Interviewer: The target is enoyl-CoA hydratase from Haloarcula. The site combines an exposed strand with neighboring helices and loops.

Target sequence: MPAIEVGETFTETRTFRPEDVDQFTALSGDDQPRHTEPDGDGRRMVQGLLTASLLTSIGGDLEVLASRMDLQFQRPVYTGETLVCELTVVSADPHTDGGVALVGDVAVRRVNRDDNSGQADTAAPNSADSAPAGTVVLEATVEGLIRE

Starting minibinder, 67 residues: GPSVAEVVHEDEDGRLVVIATVEGNRITVDRPYELKSPSVWRKFQRLGDLAMIEAVNRLKDELPDVI

Folding the sequences together gives this model.
């Protein structure tokens, strides 16, 4: 019986590869050239919904039935960049029909490591006991119900 | 007012209900009904997923350098 507490954080880390973008292209039909053709640095832009799937991964782990999502796309994401998605619980209140009504604030950050080091699975982020460093690429607020 | 795109759903009474909005770089997906039972939640969650996809597709025309 894990309790969800205000201020608690949940994270998902992912580096999207060209093959991930290709699979999402096939799934979604989003085959615009910016996703299918490498740029001057040999990288491709990751589809916005593919980046947003990190929220879905966290939501699936918490078994949240989302009622509202507010997304703000801030910056592009390219293949090879490592993303950290962090959901912070803003409220967690008992629902009248059972379960927990959750509000979470989400930030997806691109972690700045080596310039094109070729390491998809970054050497584990140094133990940042402070807020994750990095450029925000996506912000979100999620509201939903967690069944208990 | 501001340049806003809306994704709408026709409810059982024939009324148009706004499910998603696109404004600048922001997408909001919201079901206007209060949360009730798990089965109602799942129905509206699926509808919200489809509205999110449509909203993103509209946003891609506005922010081709971002998504």
């Amino acid at each position: 019986m894990p309790a969800i507490e205000v201020g608690e954080t949940f994270t998902e880390t992912r580096t999207f590869r060209p093959e991930d973008v290709d699979q999402f292209t096939a799934l979604s039909g989003d085959d615009q050239p910016r996703h299918t053709e490498p740029d001057g640095d040999g990288r491709r832009m990751v589809q916005g919904l593919l980046t947003a799937s990190l929220l879905t991964s966290i939501g699936g782990d918490l078994e949240v039935l989302a009622s509202r999502m507010d997304l703000q796309f801030q910056r592009p994401v390219y293949t090879g960049e490592t993303l950290v998605c962090e959901l912070t619980v803003v409220s967690a209140d008992p629902h009248t029909d059972g379960g927990v009504a959750l509000v979470g604030d989400v930030a997806v950050r691109r972690v700045n490591r080596d310039d094109n080091s070729g390491q998809a699975d970054t050497a584990a982020p140094n133990s940042a006991d402070s807020a994750p460093a990095g450029t925000v690429v996506l912000e979100a607020t999620v509201e939903g119900l967690i069944r208990e | 007012g501001p340049s806003v795109a809306e994704v709408v759903h026709e409810d059982e009474d024939g009324r148009l209900v706004v499910i998603a909005t696109v404004e600048g770089n922001r997408i909001t997906v919201d079901r206007p009904y209060e949360l009730k039972s798990p089965s109602v939640w799942r129905k509206f969650q699926r509808l919200g997923d489809l509205a999110m996809i449509e909203a993103v597709n509209r946003l891609k025309d506005e922010l081709p350098d971002v998504i």

How do they meet?

Designer: The binder's third strand pairs with target Met69 and Leu71 through backbone hydrogen bonds, while its helix and tail cover the adjacent surface. All structures and binding effects here are computed, with no experimental test.

Interviewer: What does Ile27Tyr/Ile67Lys do?

Designer: Binder Ile27 pairs with target Leu71, while Ile67 touches target Gly48 and Phe73 and hydrogen-bonds through its backbone to His35. The mutant is a poorer predicted binder. Its placement is uncertain, and neither substitution can be blamed alone.

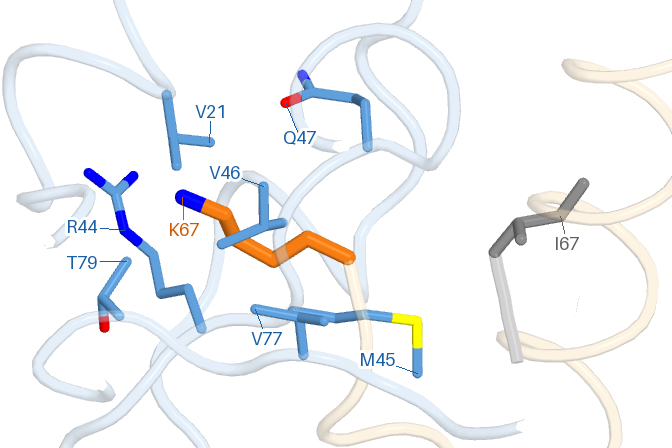
Ile67Lys overlaid on the earlier pose near target Met45 and Gln47, with the old side chain gray, the new orange and target residues blue. The close-ups each come from a single predicted structure, whose polar contacts are dashed; some don't hold up in repeat predictions, and the text doesn't count them.

Interviewer: And Ile67Gln alone?

Designer: Replacing that isoleucine beside target Phe73 gives a poorer predicted binder. No reliable pose emerges, but the spot may prefer a nonpolar side chain.

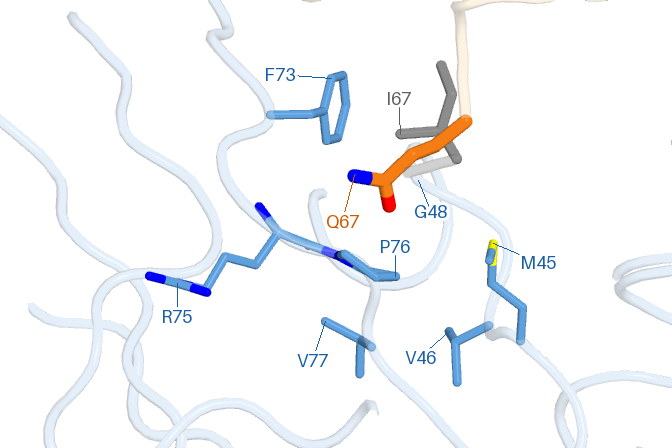
Ile67Gln near target Gly48 and Phe73.

Interviewer: What about Ile27Thr/Ile53Leu?

Designer: Ile27 pairs with target Leu71, and Ile53, on the helix, grazes target Leu49. This too is a poorer predicted binder, with no dependable structure to explain why.

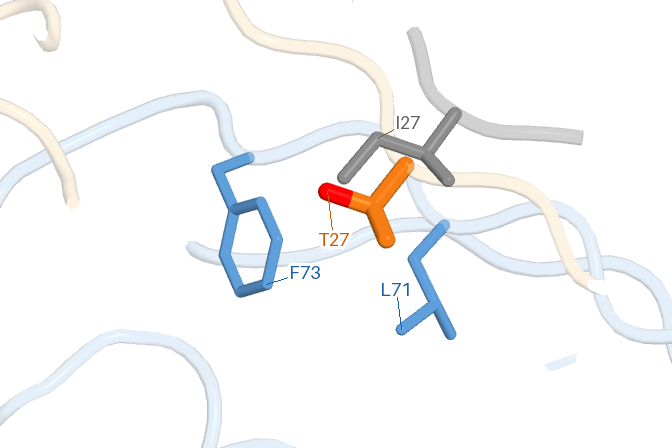
Ile27Thr near target Leu71 and Phe73.

Interviewer: How does Thr28Ile fare?

Designer: Thr28, on the pairing strand, rests against target Arg68. The mutant is a far better predicted binder and becomes the current lead. Ile28 lies against target Asp70, and binder Ile27 gains packing with target Leu49 and Leu71, though some other contacts disappear. Isoleucine suits strands and may seat this one more snugly.

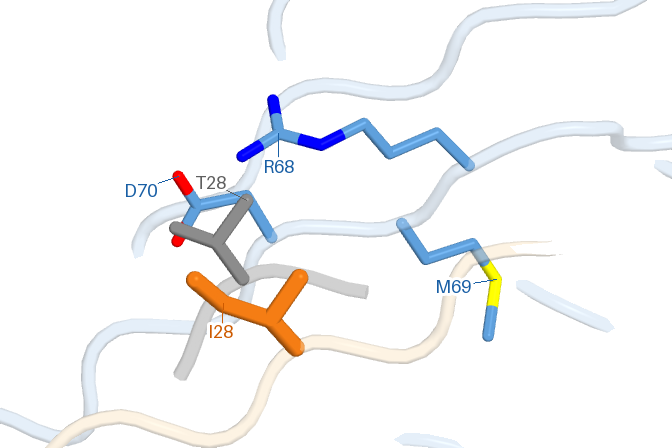
Thr28Ile near target Arg68 and Asp70.

Interviewer: With Ile28 carried forward, what does Leu35Ile/Gln45Arg do?

Designer: Leu35, on the fourth strand, skims target Leu145 and Arg147; Gln45, on the helix, hydrogen-bonds to target Ala66's backbone. Predicted binding is about unchanged, so the current lead stays. Ile35 only brushes target Ser67, and Arg45 target Thr56, suggesting that hydrogen bond is dispensable.

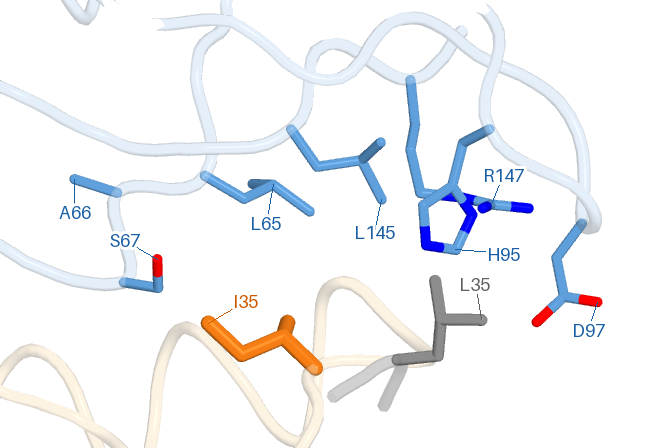
Leu35Ile near target Ser67, Leu145 and Arg147.

Interviewer: And Val66Asp?

Designer: Val66, in the tail, sits against target Phe73, Gln74 and Arg75. Aspartate makes a far poorer predicted binder. It touches target Pro76 instead, probably because a charged group cannot replace valine's nonpolar packing.

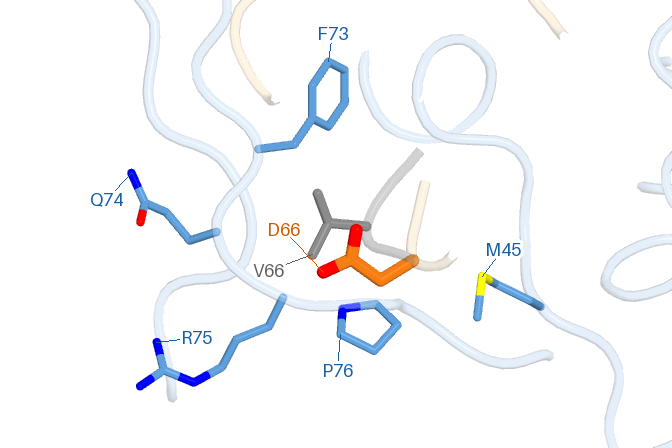
Val66Asp near target Phe73, Arg75 and Pro76.

Interviewer: What happens with Arg26Gln/Asp65Gly?

Designer: Strand residue Arg26 forms a salt bridge with target Asp70, despite target Arg68's nearby positive charge. Tail residue Asp65 forms another with target Arg34. The result is a much poorer predicted binder. Gln26 hydrogen-bonds to Asp70, while Gly65 hardly reaches the target. Losing the bridges probably hurts, though their contributions cannot be separated.

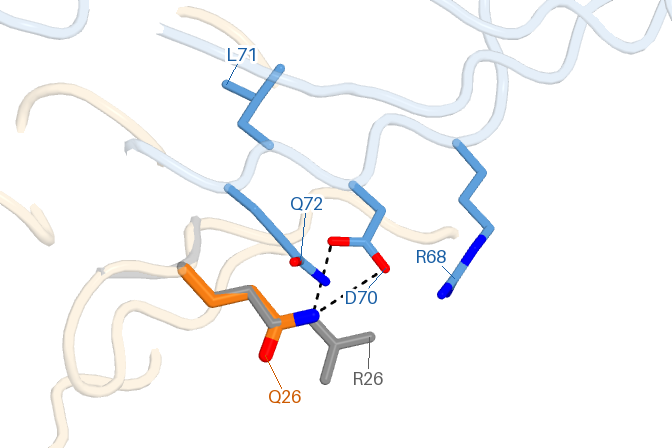
Arg26Gln near target Arg68, Asp70 and Gln72.

Interviewer: How about Val66Phe?

Designer: Exchanging the valine that meets target Phe73 through Arg75 again yields a far poorer predicted binder. Phenylalanine keeps those contacts and adds target Pro76, but distant contacts with target Leu49, Ala66 and Ser67 are lost. Its bulk may shift the binder.

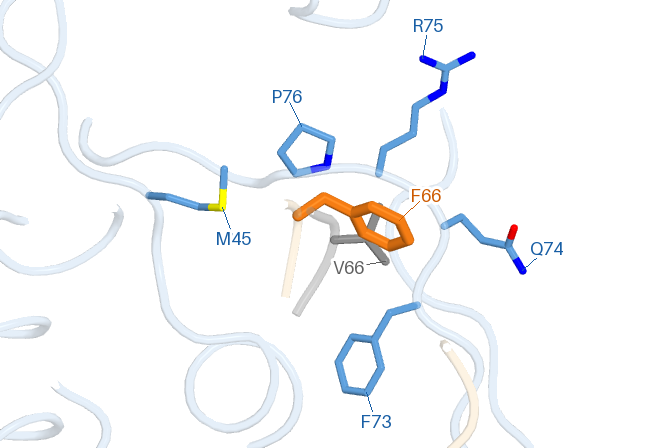
Val66Phe near target Phe73, Gln74, Arg75 and Pro76.

Interviewer: And Gln45Phe/Asp65Gly?

Designer: Gln45 bonds to target Ala66, and Asp65 to target Arg34. This is a far poorer predicted binder than the current lead. Phe45 lies against target Leu65 and Ala66, but both polar links vanish. Both mutants containing Gly65 fare badly, which suggests the lost bridge or a looser tail matters, without isolating that substitution.

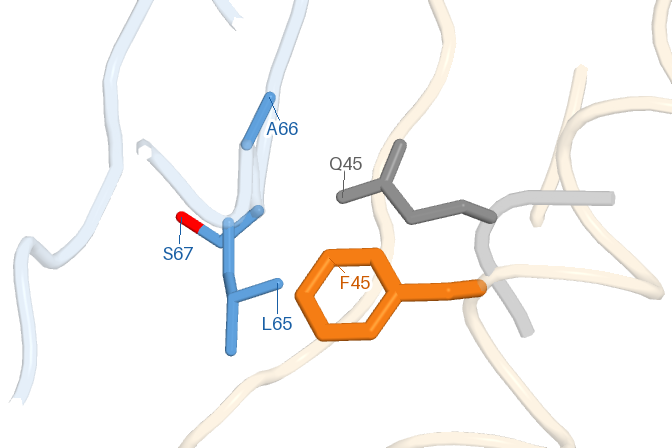
Gln45Phe near target Leu65 and Ala66.

Interviewer: What does Ile28Val change?

Designer: Ile28 touches target Asp70. The mutant is a comparable predicted binder, and isoleucine stays. Valine keeps the contact, so either branched, nonpolar side chain seems sufficient.

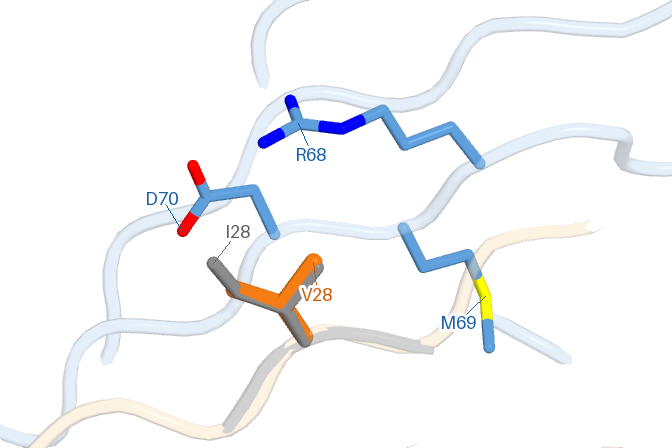
Ile28Val near target Arg68 and Asp70.

Interviewer: And Asn57His?

Designer: Asn57, on the helix, hydrogen-bonds to target Ser28's backbone. Histidine gives a poorer predicted binder. It merely grazes target Gly29, perhaps because its ring cannot reproduce the amide's bonding geometry.

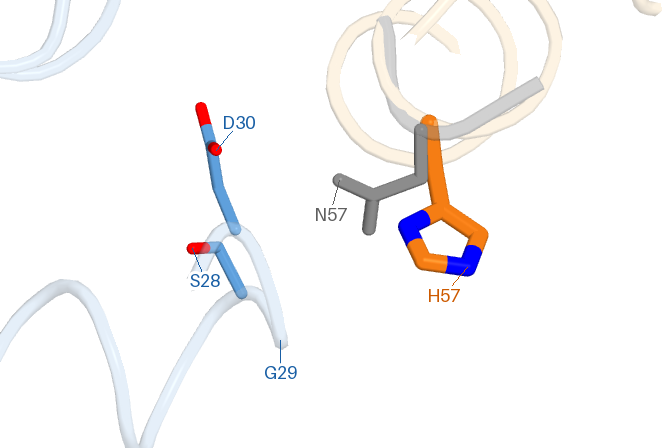
Asn57His near target Ser28 and Gly29.

Interviewer: What about Pro38Ile?

Designer: Pro38, early in the helix, has no consistent target contact in the current lead. The mutant is a poorer predicted binder. Ile38 reaches target Leu65 and Arg147, yet binder Ile53 loses target Leu49. Proline may help set the helix's position.

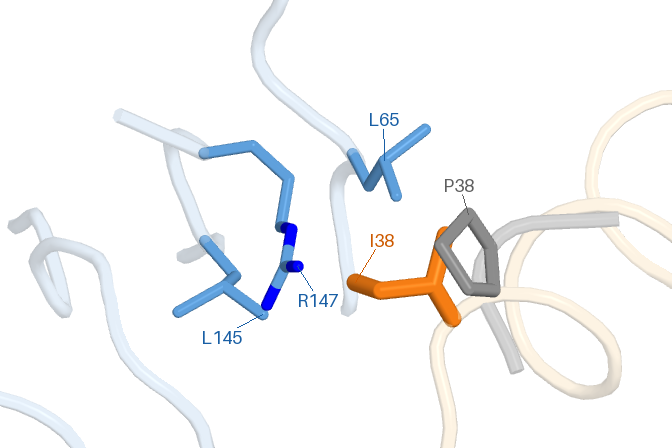
Pro38Ile near target Leu65 and Arg147, with the old binder overlaid on the new pose.

Interviewer: How does Ile53Tyr do?

Designer: Ile53 now nestles against target Ser28 and Leu49. Tyrosine makes neither a better nor a poorer predicted binder and is not kept. It adds contacts with target Phe24 and Leu27, so there seems to be room for a ring, without clear benefit.

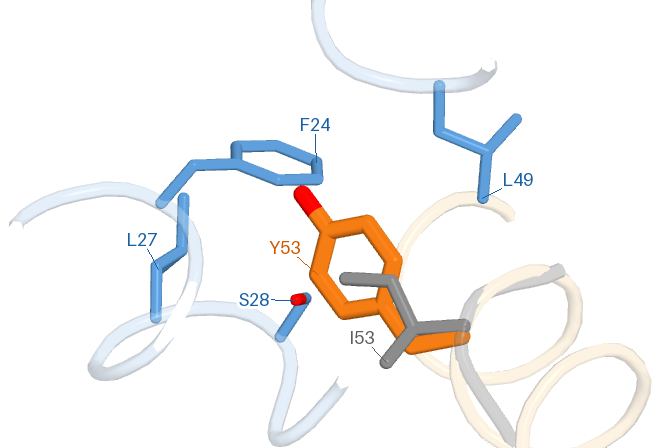
Ile53Tyr near target Phe24, Leu27, Ser28 and Leu49.

Interviewer: And Arg31Phe/Gln45Arg?

Designer: Arg31, in the loop after the pairing strand, touches target Ser67 and shares a backbone hydrogen bond with it; Gln45 bonds to target Ala66. Together the substitutions give a better predicted binder, which becomes the current lead. Phe31 retains the Ser67 interactions and adds target Ala66 and Met69, while Arg45 meets target Val64. Aromatic packing against methionine is a plausible reason, since Arg45 brought no gain alongside Ile35, but neither substitution appears alone.

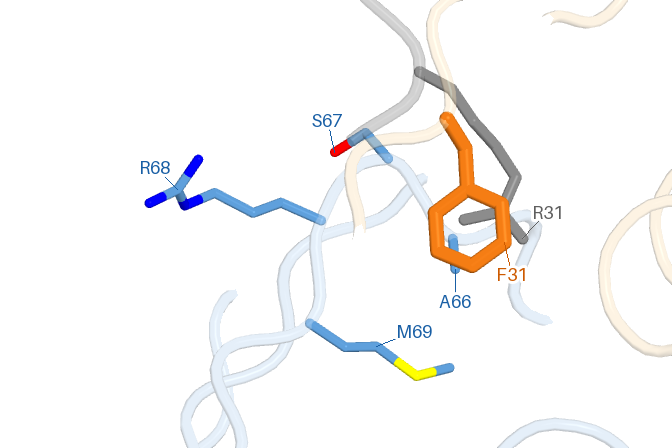
Arg31Phe near target Ala66, Ser67 and Met69.

Interviewer: Keeping both, what does Val8Thr do?

Designer: Val8, on the first strand, has no stable target contact. Threonine makes a poorer predicted binder. It has no such contact either, so the effect is presumably indirect; among other shifts, binder Phe31 loses target Met69.

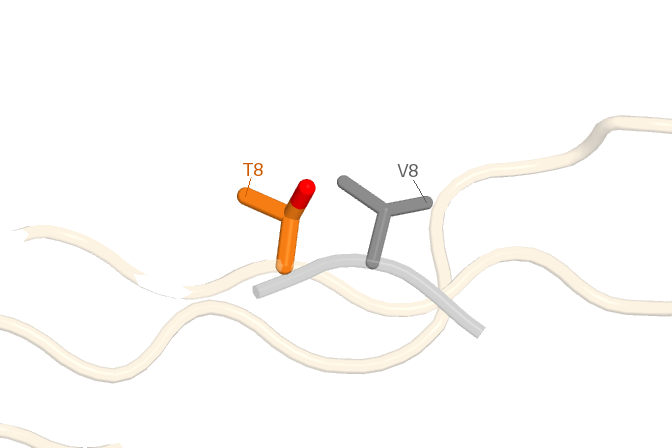
Val8Thr, with the old binder overlaid on the new pose and no target residue close enough to draw.

Interviewer: And Asp61Glu?

Designer: Asp61, on the helix, hydrogen-bonds to target Gln32. The mutant is a similar predicted binder, so the current lead stands. Glu61 only brushes Gln32, suggesting the bond contributes little.

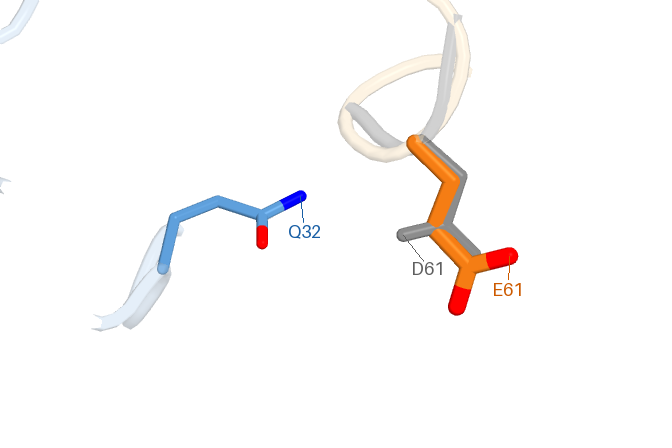
Asp61Glu near target Gln32.

Interviewer: Which design comes out best overall?

Designer: Thr28Ile/Arg31Phe/Gln45Arg, a far better predicted binder than the start, with a confidently modeled interface.

Its sequence: GPSVAEVVHEDEDGRLVVIATVEGNRIIVDFPYELKSPSVWRKFRRLGDLAMIEAVNRLKDELPDVI

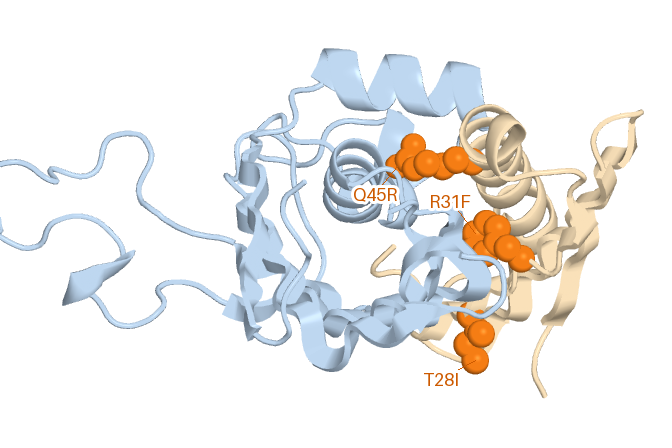
The final complex, with the target pale blue, the binder pale orange, and binder Ile28, Phe31 and Arg45 as orange spheres.

Interviewer: What does this target want from a binder?

Designer: The predictions favor backbone pairing along target Ser67 to Phe73, with isoleucine or valine at binder position 28. They favor Phe31 and Arg45 together, against target Met69 and Val64 respectively. On the helix, they prefer Asn57's amide, while position 53 accepts isoleucine or tyrosine and position 61 either acidic residue. In the tail, they favor compact, nonpolar Val66 and Ile67.

They also support keeping binder Ile27 and the salt bridges from Arg26 and Asp65, though that evidence comes from paired substitutions. They disfavor aspartate or a bulky ring at 66, a polar side chain at 67, isoleucine for Pro38 and threonine for Val8. Extra local contact alone does not ensure a better predicted binder.